The target was a bacterial GCN5-related N-acetyltransferase, from a family of enzymes that transfer acetyl groups from acetyl-CoA. The site combined a basic stretch near its N-terminus, a glycine-rich loop and a helix bearing several aromatic residues.

Target sequence: MKMPPEPSKTRKKFSVHLLAQGDVKVFQELAHEVWPITYKDVLSKDQISYMLEMMYSKEALRQQQQDGCDLYLLQADKHSIGFLSLQHNKDNSGKTKVQKIYVLTEYQGTGAGRFLMNFAIEEAKKQGAAAVFLNVNRYNKALYFYEHFGFKNMFSEDNDIGKGYFMEDYVMEMPITSA

Starting minibinder, 67 residues: QKNDLSKEEIRRLLYDFMGDDDDELSREAREETLEYALKVKKEMPPSMSLEEREKIYRDIFQGFKEI

Predicted complex (target, then binder):
Amino acid sequence: MKMPPEPSKTRKKFSVHLLAQGDVKVFQELAHEVWPITYKDVLSKDQISYMLEMMYSKEALRQQQQDGCDLYLLQADKHSIGFLSLQHNKDNSGKTKVQKIYVLTEYQGTGAGRFLMNFAIEEAKKQGAAAVFLNVNRYNKALYFYEHFGFKNMFSEDNDIGKGYFMEDYVMEMPITSA
Amino acid sequence: QKNDLSKEEIRRLLYDFMGDDDDELSREAREETLEYALKVKKEMPPSMSLEEREKIYRDIFQGFKEI
Repeated sequence: MKMPPEPSKTRKKFSVHLLAQGDVKVFQELAHEVWPITYKDVLSKDQISYMLEMMYSKEALRQQQQDGCDLYLLQADKHSIGFLSLQHNKDNSGKTKVQKIYVLTEYQGTGAGRFLMNFAIEEAKKQGAAAVFLNVNRYNKALYFYEHFGFKNMFSEDNDIGKGYFMEDYVMEMPITSA
Repeated sequence: QKNDLSKEEIRRLLYDFMGDDDDELSREAREETLEYALKVKKEMPPSMSLEEREKIYRDIFQGFKEI
């Protein structure tokens, strides 16, 4: 009798892949999957729909790439399970912004987000950035995760995103230590 | 009476949020999360109620889970 396989000793092999200009379909699909779940208790359904169109339409994503955003997919076992957008040195800031960082719900809690954030920090180091920063909604529990990484809440920001909607964020920043 | 969770109680709560998968990355994620929660535990004001402390542990674990 074959014994049942042990609980997986499979090391989840995460990989991160930079997207070519205009290759944004999977990125968009993942956003439409994750956003309604992530923000259901924070934003109205109408605001979620508006922001998905505003920031994640194919046209919007292509424009973000043209404006200097590097778009990435996170994969596990050849499945696309998350995405990342980084923007380096905008307006000669010397900083890298994590514009987008998300993992599909069923892959949360597996170390995928930590892997993706570590990738972002390493990319910022390669660019010589003095710091990494991001916006996080004031009511998003992920702020604890960012604090753990060494991000500090620098200030609050209310962003008018049109149609009477605002994003109520903290701007969090982590300095990059030079060797 | 009781004004905080023990380390063992915090560990049990962590497993409720993040599961007990035995792969290397899952173990590293849980250990990292536990270390942070224990650091926050040391920094909590002595006057903080048990309910407030439990909420903070749960919020930490939810936030780490969601990433």

Every structure and outcome described here was computed, not measured.

At the start, the binder's third helix laid D59, I60, Q62 and F64 against the target helix spanning K141 to H148, with the terminal I67 packed nearby. From its second helix, E28 and E32 formed salt bridges with target R114. Each trial mutated the binder and was compared with the template, meaning the best design so far.

## Trial 1: F64->S

Carrying F64->S, the binder was predicted to interact more weakly than the template. F64 had rested against target Y144, F145 and H148, and the serine variant could not be placed reliably. A small polar side chain probably left this aromatic patch uncovered. F64 stayed.

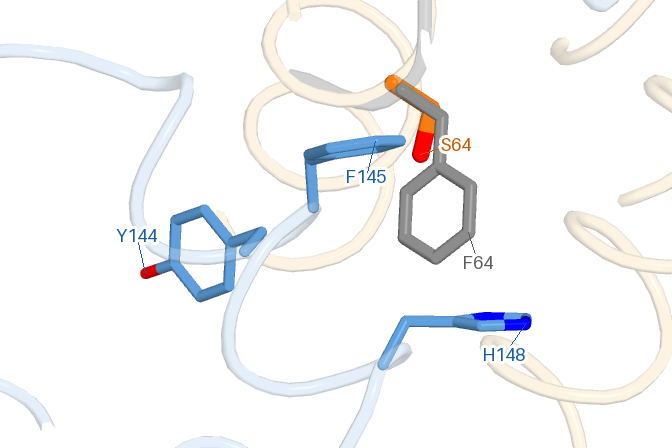
F64->S beside target Y144, F145 and H148, with the old side chain gray, the new one orange and target residues blue. These views use one predicted model apiece and draw its polar contacts as dashes; some don't hold up in repeat predictions, and the text doesn't count them.

## Trial 2: E32->D

With E32->D, the complex was expected to form about as readily as before. The shorter acid kept the salt bridge to target R114 but lost the hydrogen bond to H148, while binder Y36 gained one to target E147. These changes may have balanced, and the template kept E32.

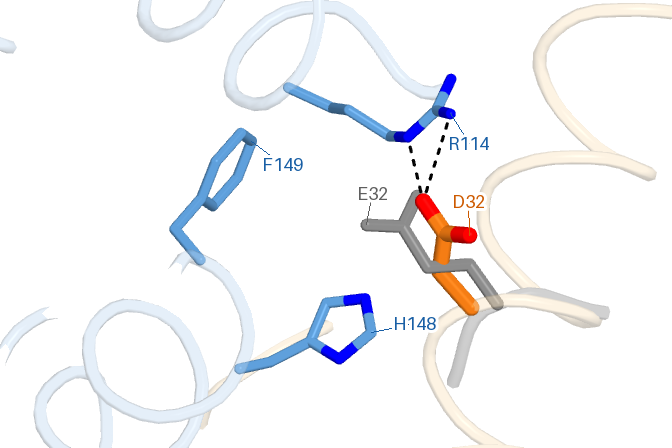
E32->D with target R114, H148 and F149.

## Trial 3: F64->W

The F64->W variant was evaluated, and the computed verdict was detrimental. No dependable pose emerged to replace phenylalanine's packing on target Y144, F145 and H148. Since serine had also fared worse, the patch seemed to need a ring of particular size. F64 was retained.

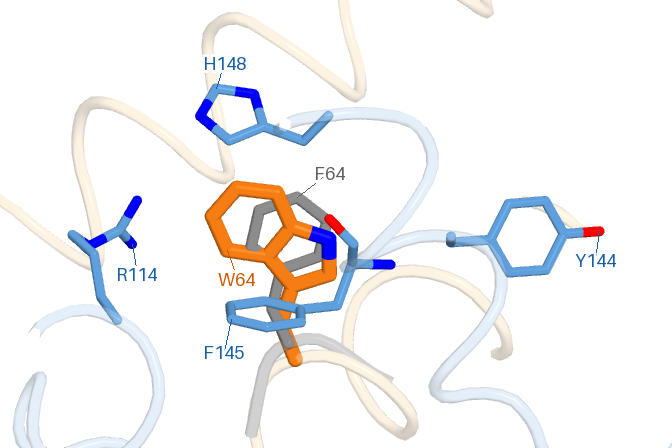
F64->W with target R114, Y144, F145 and H148.

## Trial 4: G63->D

The prediction was that G63->D weakened binding. G63, in the third helix, had only grazed target K141, A142 and F145, and the variant's placement was uncertain. Glycine lets helices approach closely, so there may have been no room for aspartate, even near a lysine. The mutation was dropped.

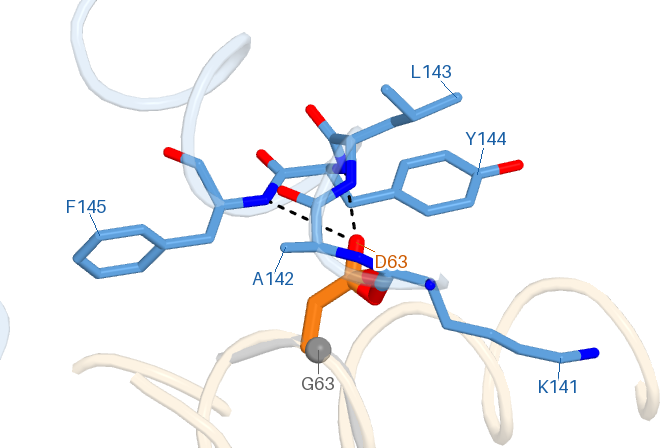
G63->D with target K141 through F145.

## Trial 5: I67->M

For I67->M, the predicted verdict was a gain. Isoleucine had touched target G113, A142, F145 and Y146. Methionine kept G113 and F145, reached I101 and made a backbone hydrogen bond with G113, suggesting that a longer, flexible side chain seated the terminus better.

Elsewhere, binder L25 met target K12 and binder Y36 hydrogen-bonded to target E147, while binder M18 lost its packing on target G109 and binder E28 its salt bridge to target R114. This variant became the template.

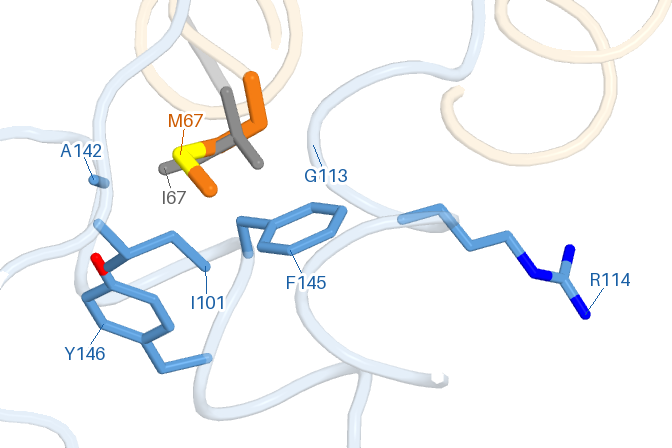
I67->M with target I101, G113, A142, F145 and Y146.

## Trial 6: D59->M

The D59->M variant's modelled engagement with the target faded sharply. D59 had packed on target K141 and Y144 and formed a salt bridge with the lysine. Methionine yielded no trustworthy pose, perhaps because a long, uncharged side chain suited this basic spot poorly. D59 stayed.

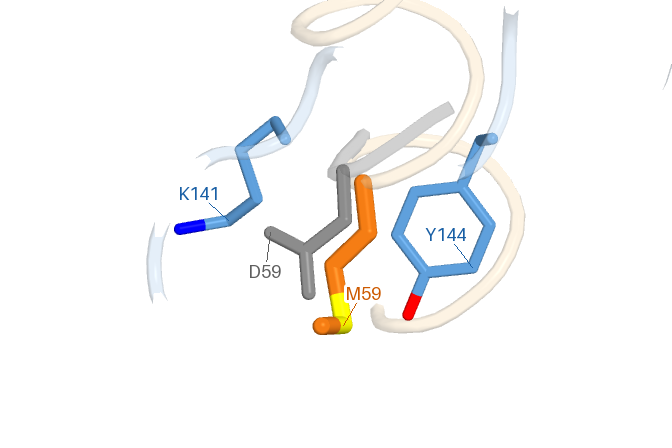
D59->M with target K141 and Y144.

## Trial 7: K65->E

Carrying K65->E, the binder formed a weaker predicted interaction than the template. Both residues hydrogen-bonded to target G109 through the backbone. Binder Y36 lost contact with target Y144, while binder M18 and M67 gained target G109 and A142, respectively. These contacts did not clearly explain the loss, and K65 was kept.

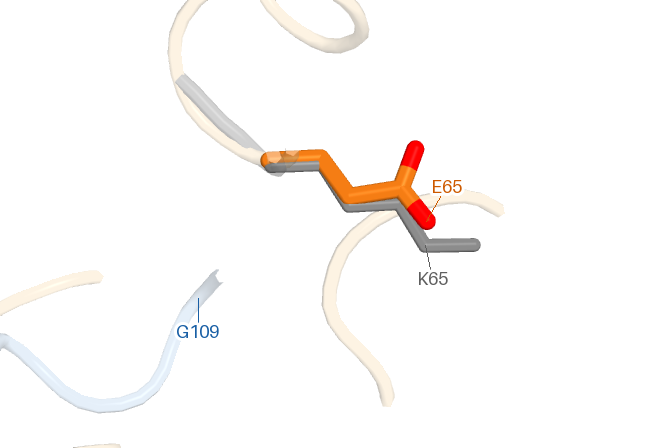
K65->E with target G109.

## Trial 8: Y36->F

After Y36->F, the complex was predicted to form about as readily. This second-helix ring still lay against target Y144, E147 and H148, but removing its hydroxyl removed the hydrogen bond to E147. Binder D59 also lost its salt bridge to target K141. Neither bond appeared essential, and the template was unchanged.

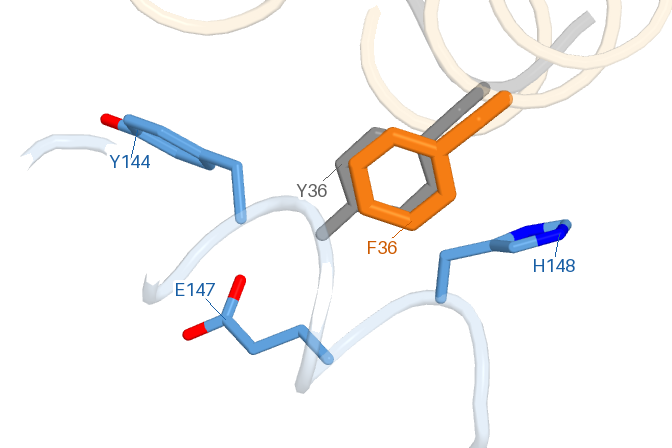
Y36->F with target Y144, E147 and H148.

## Trial 9: D59->S

The computed verdict on D59->S was detrimental. Aspartate had lain against target K141 and Y144, whereas serine gave no reliable arrangement. Both replacements had removed a negative charge, yet the salt bridge had seemed dispensable in trial 8, so aspartate's shape or broader electrostatic attraction may have mattered. D59 remained.

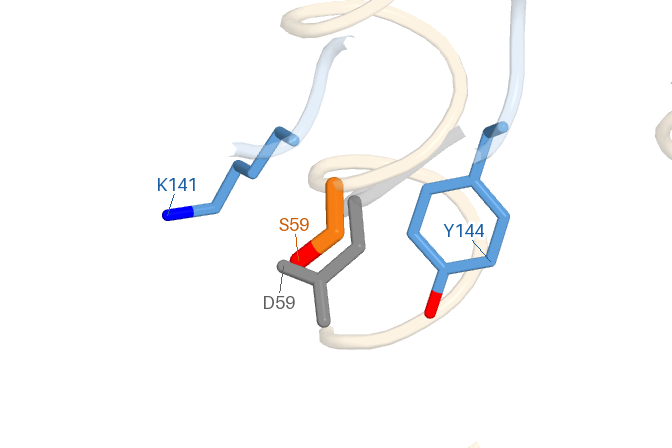
D59->S with target K141 and Y144.

## Trial 10: L25->N

The expectation from modelling was that L25->N strengthened binding. Early in the second helix, leucine had leaned on target R11, K12 and F14. Asparagine kept the F14 contact and hydrogen-bonded to R11 and the K12 backbone, plausibly a better match for this polar stretch.

Binder M18 and M67 also gained packing on target G109 and A142, respectively, while binder Y36 lost target Y144. The mutation was carried forward.

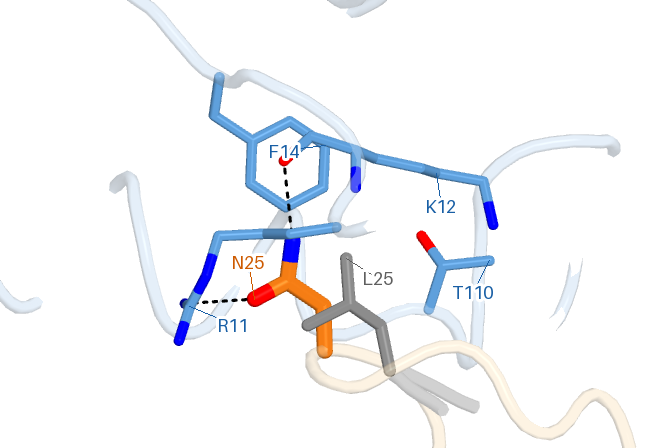
L25->N with target R11, K12, F14 and T110.

## Trial 11: S26->A

For S26->A, the predicted verdict was a large gain. Serine, in the second helix, had scarcely reached target G109 and T110. Alanine packed against T110, and their backbones formed a hydrogen bond. Binder D23 also settled against target R11 and K12, bonding to the K12 backbone.

Alanine favors helices and has no hydroxyl to strip of water, either of which might have helped this close approach. A26 entered the template.

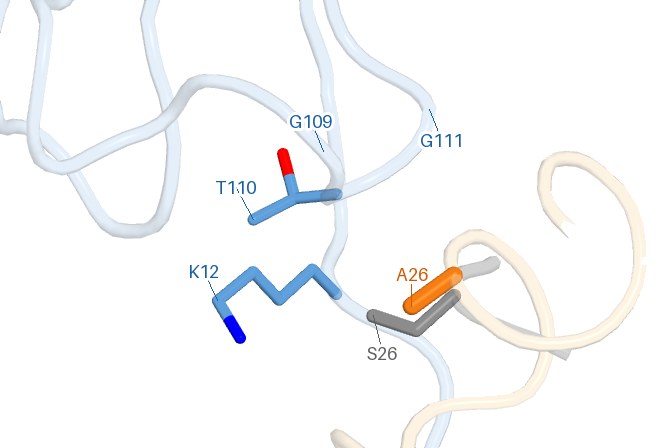
S26->A with target K12, G109, T110 and G111.

## Trial 12: N25->E

The N25->E variant's predicted engagement remained steady. Glutamate exchanged hydrogen bonds to target R11 and K12 for salt bridges with R11 and R114, and binder D23 gained a hydrogen bond to target T10. One set of polar contacts apparently substituted for another. N25 stayed.

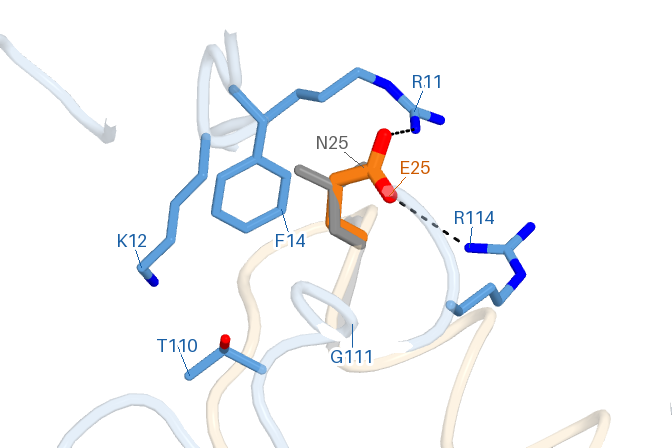
N25->E with target R11, K12, F14 and R114.

## Trial 13: D23->I

Carrying D23->I, the binder was computed to hold the target more weakly. This loop position still touched target K12 but lost its packing on R11 and its hydrogen bond to the K12 backbone. Binder N25, A26 and E28 also lost polar bonds to target R11, T110 and R114, respectively. Aspartate may have helped position the start of the second helix, and it was kept.

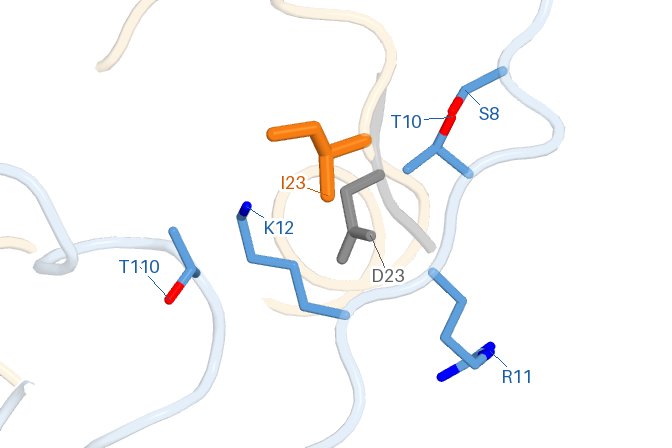
D23->I with target T10, R11, K12 and T110.

## Trial 14: Q62->P

With Q62->P, the complex was expected to form far less readily. Glutamine had rested on target K141, and the variant had no convincing bound pose. Proline lacks the backbone hydrogen that helical bonding requires, so it probably disturbed the third helix. The template was unchanged.

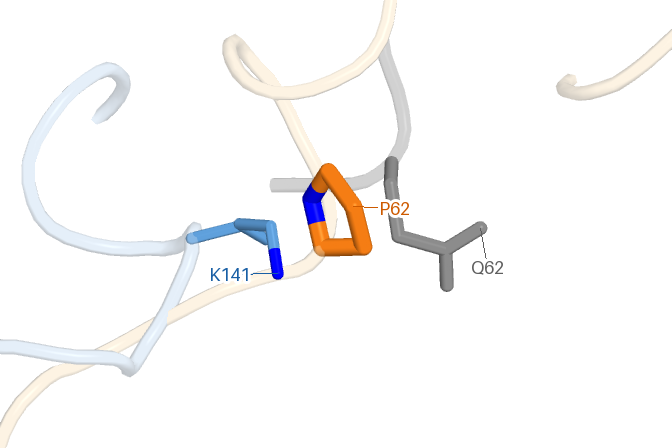
Q62->P near target K141, with the variant laid onto the earlier design's pose.

## Trial 15: E24->W

The E24->W variant received a detrimental prediction. Near the start of the second helix, tryptophan kept the backbone bond to target T10 and the packing on R11, and added a hydrogen bond to the S8 backbone. However, the salt bridge to R11 vanished, as did the bonds from binder N25 and E28 to that arginine. Losing this network likely outweighed the new bond, and E24 stayed.

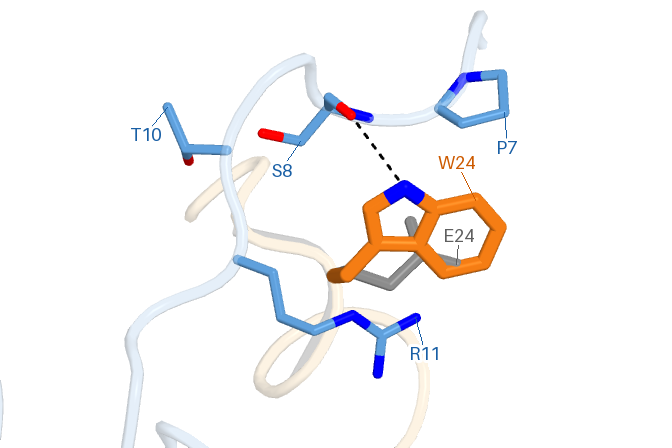
E24->W with target P7, S8, T10 and R11.

## Trial 16: A29->Y and Y36->F

The prediction was that A29->Y and Y36->F together strengthened binding. In the second helix, A29 had only brushed target G111, whereas tyrosine spread across G109, T110, G111, R114 and F145. Binder F36 kept its ring contacts without the hydrogen bond to target E147, and binder E24 gained contact with target K9.

Y36->F alone had been neutral, which pointed to the space filled by Y29, although that comparison came from an earlier template. Both mutations were carried forward.

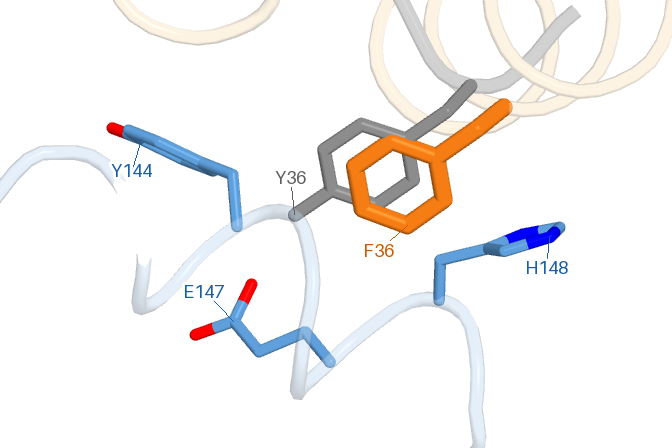
Y36->F with target Y144, E147 and H148.

## Trial 17: N25->S

For N25->S, the computed verdict was neutral. Serine gave up the contacts with target R11, K12 and F14 and hydrogen-bonded to the T110 backbone instead. Binder D23 gained a hydrogen bond to target T10, while binder E28 lost its salt bridge to target R114. The position again seemed to accept different polar side chains, and N25 was retained.

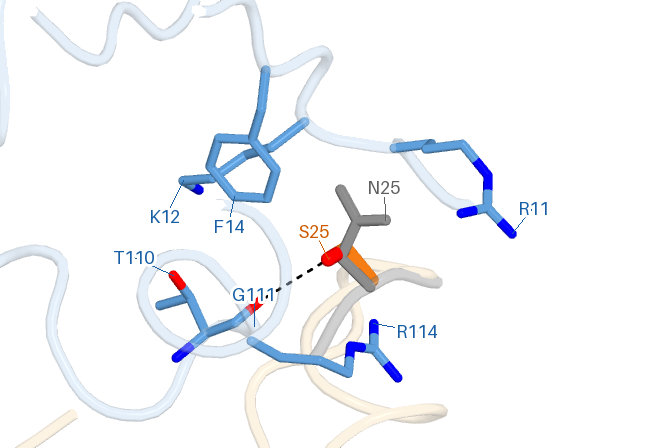
N25->S with target R11, K12, F14 and T110.

## Trial 18: M67->F

The M67->F variant's engagement likely remained steady, according to the prediction. Phenylalanine preserved the packing on target I101, A142, F145 and Y146 and the backbone bond to G113, which it now also packed against. Binder K55 drew near the like-charged target K141, while binder E24 and R27 lost their contacts with target K9. The pocket appeared to accept either hydrophobic residue, and M67 stayed.

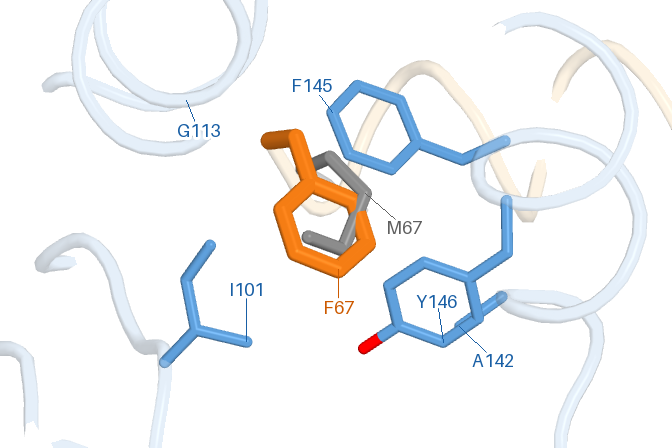
M67->F with target I101, G113, A142, F145 and Y146.

## What the target favored

The best design came from trial 16. It carried L25->N, S26->A, A29->Y, Y36->F and I67->M, and was predicted to be far better than the start, with a confidently modelled interface.

Final sequence: QKNDLSKEEIRRLLYDFMGDDDDENAREYREETLEFALKVKKEMPPSMSLEEREKIYRDIFQGFKEM

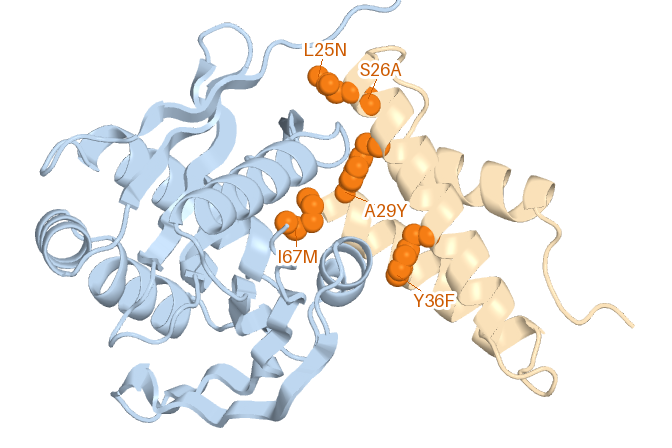
The final complex, with the target pale blue, the binder pale orange and side chains that differ from the start as orange spheres.

Against the target's aromatic helix, the predictions favored phenylalanine at binder position 64, glycine at 63 and aspartate at 59, with either tyrosine or phenylalanine at 36. At position 67, they favored a hydrophobic side chain able to reach target I101, namely methionine or phenylalanine.

Against the glycine-rich loop, they favored alanine at binder position 26 and tyrosine at 29, the latter tested only alongside F36. Near target R11, K12 and R114, they favored the binder's acidic D23 and E24 and a polar residue at 25, and accepted either acid at 32.

The changes they disfavored in the binder were bulky hydrophobic residues at 23 or 24, methionine or serine at 59, proline at 62, aspartate at 63, serine or tryptophan at 64, and charge reversal at 65.